A site crowded with charges of both signs poses a problem of exchange: its polar groups give up water when covered, and a binder must offer suitable partners in return. Here the site lay on an ACT domain-containing protein from Anaerosphaera, where lysines and acidic residues mingled with leucines, and the binder was a nanobody.

Target sequence: MVKQLTVFIENKPGSLHKVTEILGKNNINTVTFSLADTTDFGLLRMIVSDPERARECLKGELISTHLNDVIVVQTDRTSESMFKLVSACKDYNIQYMYVWSSRGEATGVVLKVTEGEEAEKLLKDLGFKVLNEKEAYLL

Starting nanobody: QVQLVESGGALVQPGGSLRLSCAASGFTVSDYPMRWYRQAPGKEREWVAGMNSGGNNISYEDSVKGRFTISRDDARNTVYLQMNSLKPEDTAVYYCNVAKSRDYWGQGTQVTVSS

Structure prediction before any mutation:
Amino acid sequence: MVKQLTVFIENKPGSLHKVTEILGKNNINTVTFSLADTTDFGLLRMIVSDPERARECLKGELISTHLNDVIVVQTDRTSESMFKLVSACKDYNIQYMYVWSSRGEATGVVLKVTEGEEAEKLLKDLGFKVLNEKEAYLL
Amino acid sequence: QVQLVESGGALVQPGGSLRLSCAASGFTVSDYPMRWYRQAPGKEREWVAGMNSGGNNISYEDSVKGRFTISRDDARNTVYLQMNSLKPEDTAVYYCNVAKSRDYWGQGTQVTVSS
């Protein structure tokens, strides 16, 4: 599985900009992200090139973070491929999911499911391309 | 129909060099990340090197970094793996890989590094 960086941000102007500025100054590349709104905070979920160092850089600026294990799958850009992936996971609780498209025809999918290790094995057995960390950074 | 055909595997002495080729058909190699894997006897297949669709982001498994180079010839729709300073530990079947709706593999090419 891949380490996701979760950043807890204040719901006010400039909060996201500050995070991106800190990561950029520390040469940490952002592959993709998803911002979810909660009652009190934003949840910024990110795939970054160096998640442990990103956490330390943000901690030094008093920004709360967490590292989560997530599944990253590569598919093509078709609706059929997305449907097959979601259908393969139908018996799992998908806590959240977000996608990105890179240059070319590939699509990356981030999945957080409750039984992550079992779900990862099932996806591999069904022929999905489950990425390691280095492969996820190259998408 | 997606096809990947690896070639260039051989028996070489430690310290030697080889260049592997992966001829692709049924898709354009610059449209997808292209990857090399290897499988030693009795071991699981392991990722060795990868290149994104743009050709500008490249990464290697730690044990081959500095010795192996992935490259691509878009005109020939072909991916290469240049392997230098070969060690007995590099002995494996080497596979080319692309993922679209599913994972696609070539047949593999045998590399044997033996004194």

Binding was never measured; every structure and outcome was predicted by computer. Residues were numbered sequentially along each chain, not by an antibody scheme. Each candidate was built from and compared with the reference, the best design so far, initially the starting nanobody.

The first candidate had leucine in place of Gly50, a CDR2 residue that grazed target Leu138. It came out far behind in the prediction, with no reliable placement on the target. There may have been too little room for a side chain.

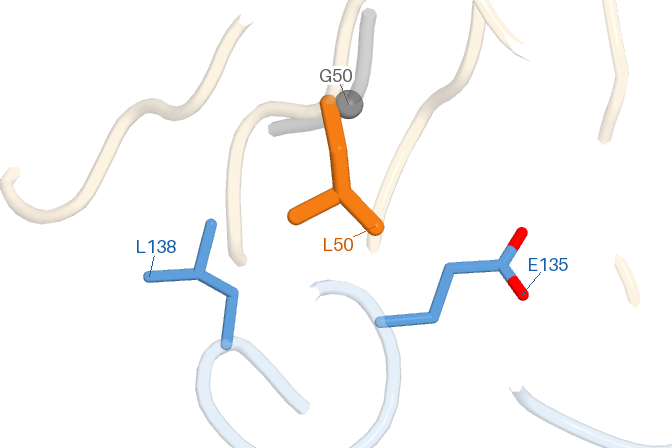
Leucine in place of Gly50 near target Glu135 and Leu138, with the old residue gray, the new orange and the target's residues blue. Here and below, any dashes link polar atoms that lie close in one sampled model; the text counts only contacts that most of the models share.

Next came serine in place of Asp31, arginine in place of Gly54 and glycine in place of Asn97. Asp31 lay against target Glu105, bonded backbone to backbone; Gly54 brushed target Arg103; Asn97 hydrogen-bonded to target Lys129. The candidate came out about level and was not kept. Ser31 preserved the backbone bond without the like charge, but Arg54 pressed against positive Arg103, and Lys129 lost its bond to Asn97 and its salt bridge to binder Asp103. Gains and losses may have cancelled.

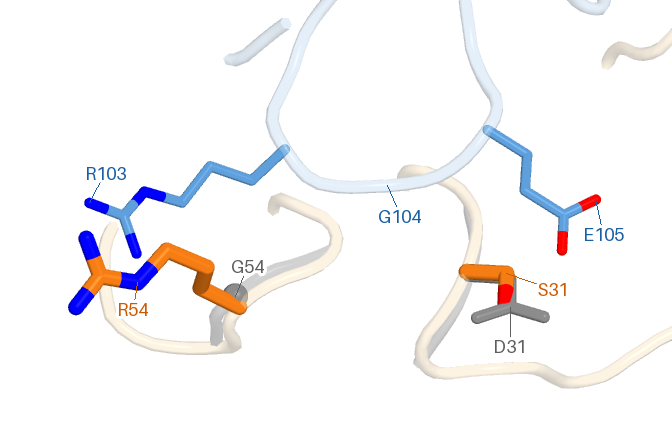
Serine in place of Asp31 and arginine in place of Gly54, with target Arg103, Gly104 and Glu105.

The third candidate combined tryptophan in place of Tyr32, tyrosine in place of Arg35 and threonine in place of Ser101. Tyr32 rested on target Glu105 and Ala106, Arg35 hydrogen-bonded to target Gln74 and paired with Glu135, and the Ser101 backbone bonded to target Asp76. The prediction was roughly a tie, so the reference stood. Trp32 and Thr101 contacted Asp76, and Tyr35 kept the Gln74 bond, perhaps offsetting the loss of the salt bridge and of binder Lys100's backbone bond to Asp76.

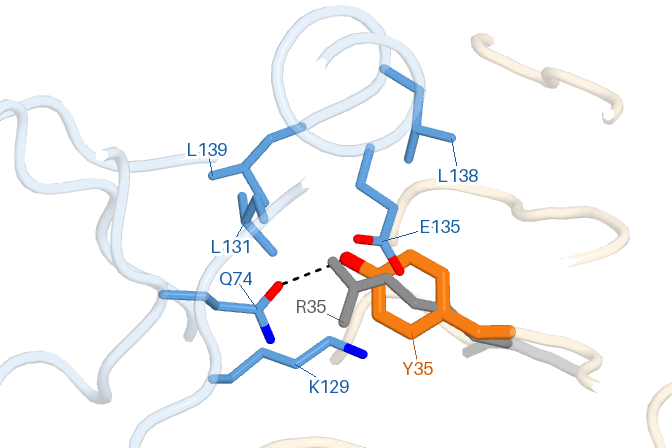
Tyrosine in place of Arg35, with target Gln74, Lys129 and Glu135.

Arginine in place of Tyr32 removed the ring lying on target Glu105 and Ala106. This candidate fell far behind. Arg32 formed salt bridges with target Asp76 and Glu105, but binder Asp31, Pro33 and Asn97 lost contacts. The new pairing seemed to come at the expense of the surrounding fit.

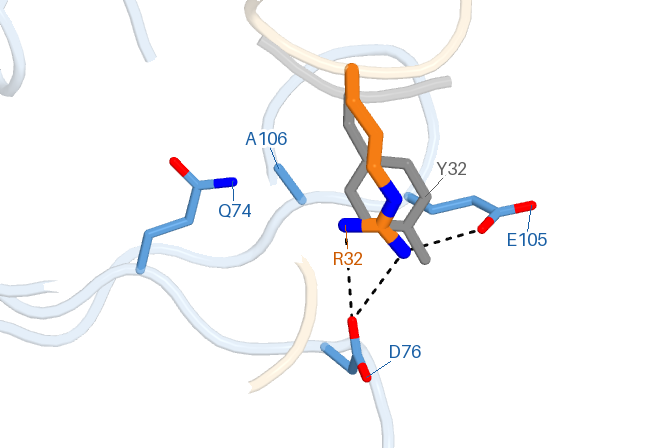
Arginine in place of Tyr32, with target Asp76, Glu105 and Ala106.

Another candidate carried threonine in place of Pro33, aspartate in place of Gly50 and phenylalanine in place of Asn57. The proline sat against target Gln74, while the others skimmed target Leu138. The prediction put it far behind and yielded no dependable complex. Crowding at position 50 was again possible, but no edit could be singled out.

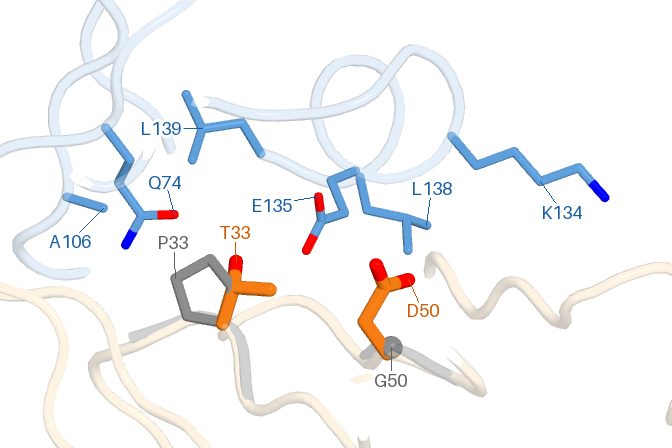
Threonine in place of Pro33 and aspartate in place of Gly50, overlaid on the reference pose near target Gln74, Glu135 and Leu138.

Tyrosine in place of Ser59 enlarged a residue that leaned on target Leu138. It came out far behind. The ring reached target Tyr137 too, but binder Arg35 traded its salt bridge with target Glu135 for a bond to that residue's backbone, and both Arg35 and Asn97 lost contacts with target Lys129. The bulk probably shifted the binder.

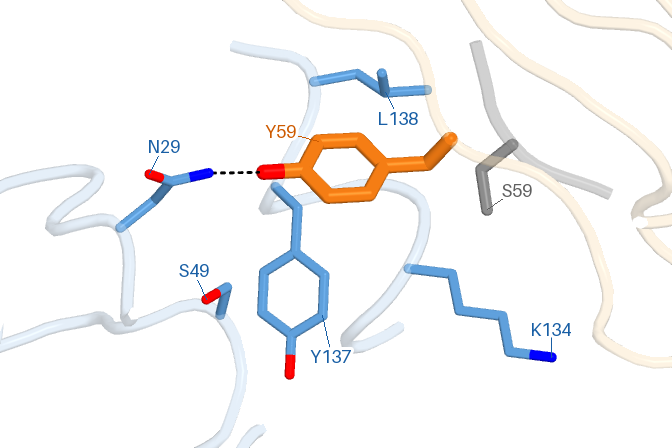
Tyrosine in place of Ser59, with target Tyr137 and Leu138.

The seventh candidate had phenylalanine in place of Tyr32, lysine in place of Ser101 and arginine in place of Asp103. The old residues met target Glu105, Asp76 and Lys129 respectively, the last through a salt bridge. It trailed far behind, without a trustworthy pose. Reversing the charge beside Lys129 was a plausible cause, though untested alone.

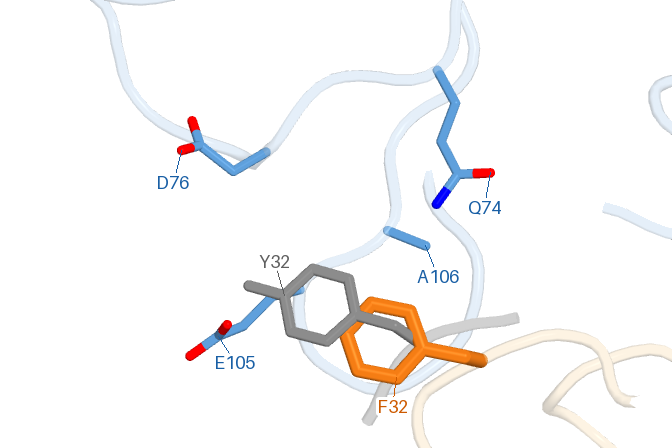
Phenylalanine in place of Tyr32, with target Glu105 and Ala106.

Leucine in place of Lys100 altered a CDR3 residue bonded backbone to backbone with target Asp76. This candidate came out ahead in the prediction and became the reference. Leu100 made the same bond, so its contacts did not explain the gain.

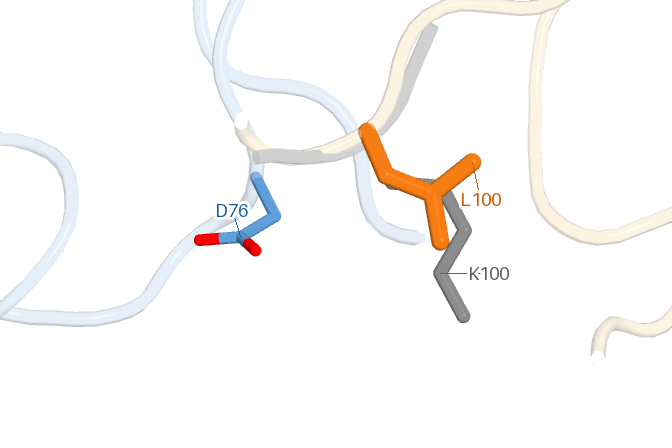
Leucine in place of Lys100, with target Asp76.

With Leu100 carried forward, the next candidate had glutamate in place of Pro33, tyrosine in place of Arg35 and glycine in place of Ser53. Pro33 now touched target Gln74 and Leu139, Arg35 paired with target Glu135, and Ser53 bonded to the backbone of target Arg103. It finished far behind. Glu33 hydrogen-bonded to target Gln74 and Ser102, but the salt bridge, the Ser53 bond and binder Ala99's backbone bond to Gln74 vanished. Since Tyr35 had been tolerated earlier, the other edits or the combination seemed likelier causes.

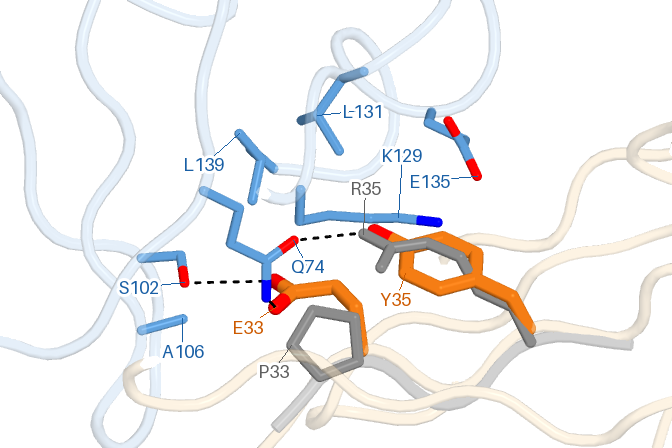
Tyrosine in place of Arg35 and glutamate in place of Pro33, with target Gln74, Ser102 and Glu135.

Phenylalanine in place of Asp31 removed a negative charge lying against target Glu105. The candidate came out behind. Phe31 retained both the backbone bond and the packing, leaving no evident cause among the contacts.

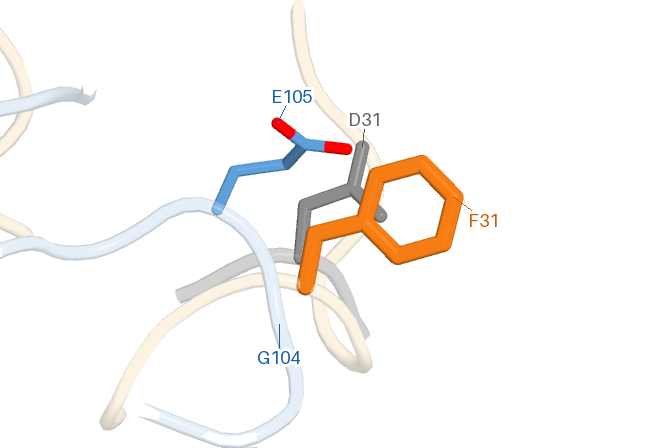
Phenylalanine in place of Asp31, with target Gly104 and Glu105.

Then came aspartate in place of Ser59, isoleucine in place of Asn97 and phenylalanine in place of Arg102. Ser59 touched target Leu138, Asn97 bonded to target Lys129, and Arg102 scarcely reached target Gly127. The result lay far behind, its placement uncertain. A charge beside leucine and a hydrocarbon beside lysine could each have been mismatches.

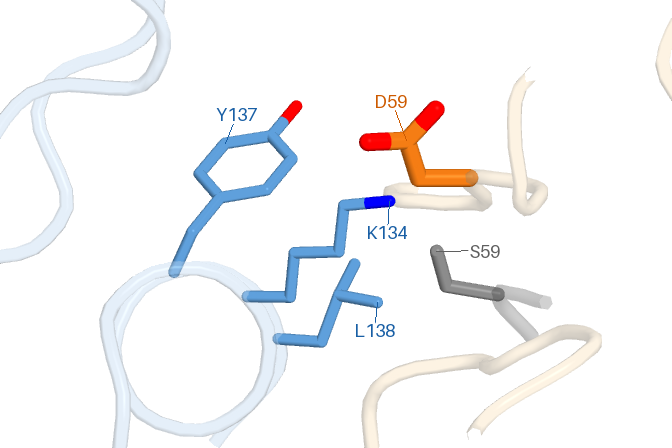
Aspartate in place of Ser59, with target Lys134, Tyr137 and Leu138.

Tyrosine in place of Ser101 changed a residue that, in this reference, only brushed target Asp76, Ser81 and Phe128. The prediction left it far behind. The ring made only glancing contacts, and binder Tyr32 lost its packing against target Ala106, suggesting bulk that found no snug seat.

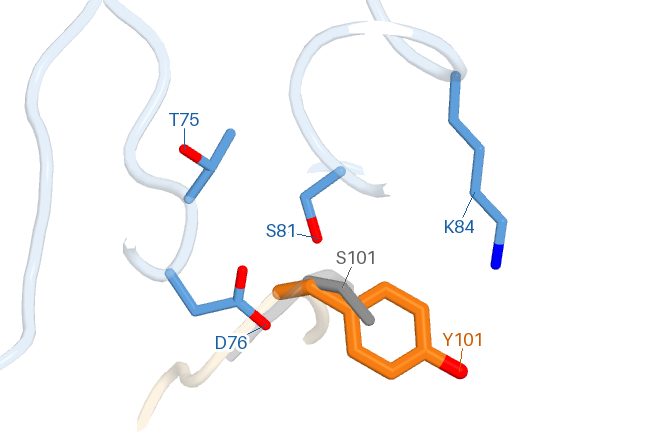
Tyrosine in place of Ser101, with target Asp76, Ser81 and Lys84.

The following candidate had asparagine in place of Gly54, aspartate in place of Ser101 and tyrosine in place of Arg102. The old residues made only faint contact, near target Arg103, Asp76 and Gly127 respectively. It came out ahead, and all these edits joined Leu100 in the reference. Asn54 settled against Arg103, Asp101 formed a salt bridge with target Lys84 despite nearby Asp76, and Tyr102 lay on target Lys84, Gly127 and Phe128. Firmer contact at loosely engaged positions probably helped, although the credit could not be divided.

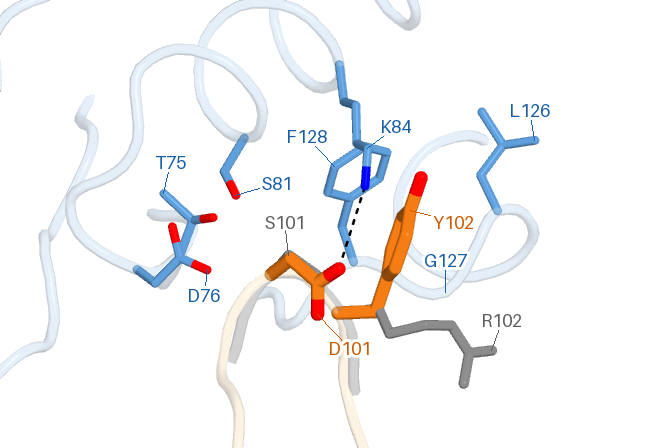
Aspartate in place of Ser101 and tyrosine in place of Arg102, with target Asp76, Lys84, Gly127 and Phe128.

Glutamine in place of Tyr32 was then combined with glycine in place of Arg35 and tyrosine in place of Asp101. Tyr32 covered target Glu105 and Ala106, while Arg35 and Asp101 paired with target Glu135 and Lys84. The candidate dropped far behind, and no credible complex emerged. Removing the ring and those salt bridges together likely cost too much.

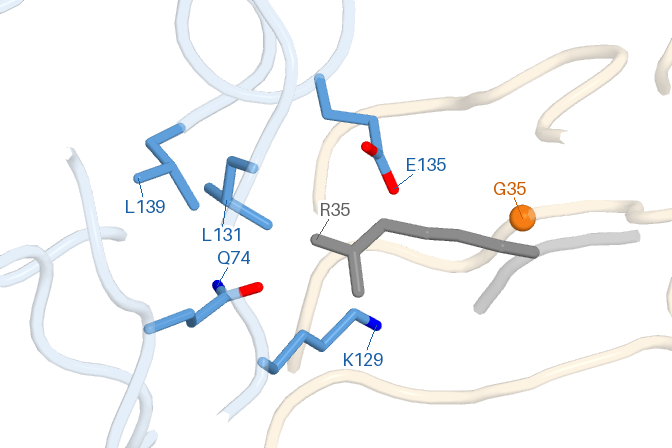
Glycine in place of Arg35, with target Gln74, Lys129 and Glu135.

Methionine in place of Asn52 lengthened a residue that hardly met target Leu138. It came out far behind, with no settled pose. So slight a contact did not explain the loss; asparagine may have supported the shape of CDR2.

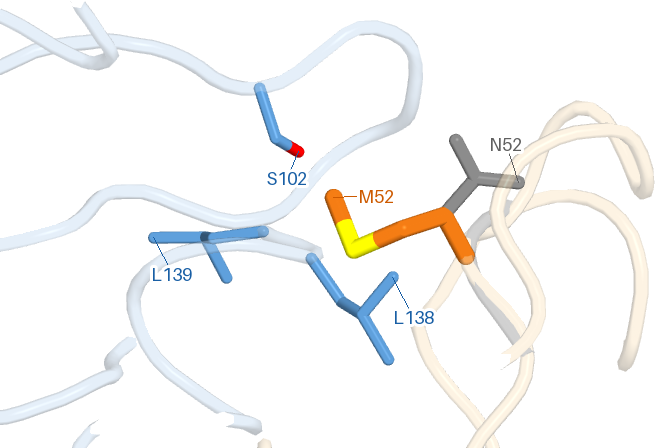
Methionine in place of Asn52, overlaid on the reference pose near target Ser102, Leu138 and Leu139.

A further candidate had histidine in place of Tyr32, aspartate in place of Ala99 and arginine in place of Leu100. Tyr32 lay on target Glu105 and Ala106, Ala99 fitted against target Gln74 and Lys129, and Leu100 bonded to the backbone of target Asp76. The prediction placed it far behind and could not position it reliably. Burying a carboxylate at position 99 may have contributed.

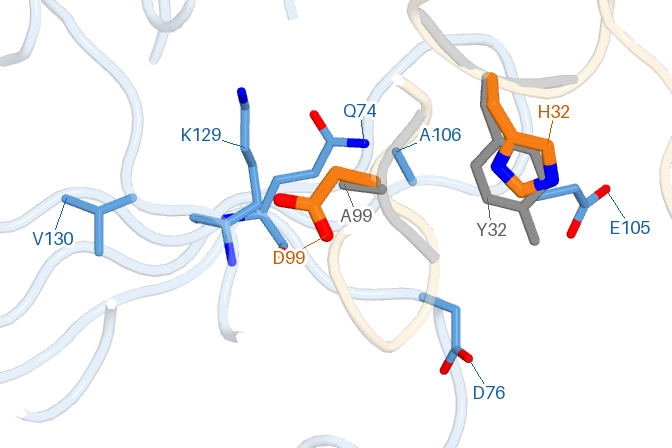
Aspartate in place of Ala99 and histidine in place of Tyr32, overlaid on the reference pose near target Gln74, Glu105 and Lys129.

The best design overall was the thirteenth candidate, carrying Asn54, Leu100, Asp101 and Tyr102. It came out far ahead of the start in the prediction, with an interface modelled at moderate confidence.

Final nanobody: QVQLVESGGALVQPGGSLRLSCAASGFTVSDYPMRWYRQAPGKEREWVAGMNSNGNNISYEDSVKGRFTISRDDARNTVYLQMNSLKPEDTAVYYCNVALDYDYWGQGTQVTVSS

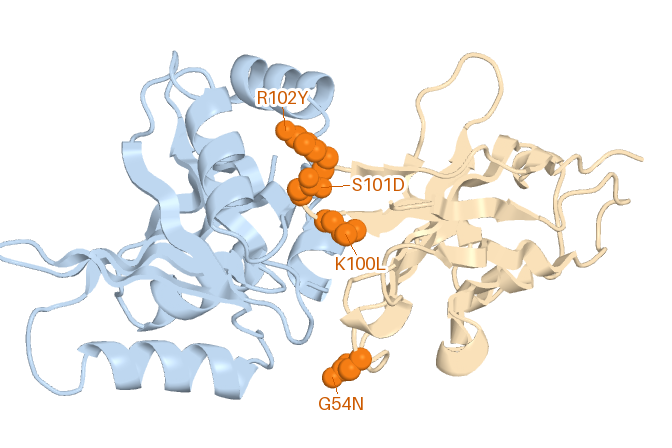
The final complex, with the target pale blue, the binder pale orange and the side chains that differ from the start as orange spheres.

The predictions favored a binder whose backbone hydrogen-bonded to target Glu105, Gln74, Asp76 and Gly127, from positions 31, 99, 100 and 103. Around that frame, binder Asp62, Asp101 and Asp103 answered target Lys134, Lys84 and Lys129, while binder Arg35, Tyr37 and Trp47 surrounded target Glu135. They favored an aromatic ring at binder position 32, leucine over lysine at 100 and, as a group, a neutral amide at 54, an acid at 101 and tyrosine at 102.

They disfavored bulky replacements at binder positions 31, 50, 52, 59 and 101, and arginine at 32. A light contact did not always mean spare room, and added contacts were favored only when the existing polar network largely survived.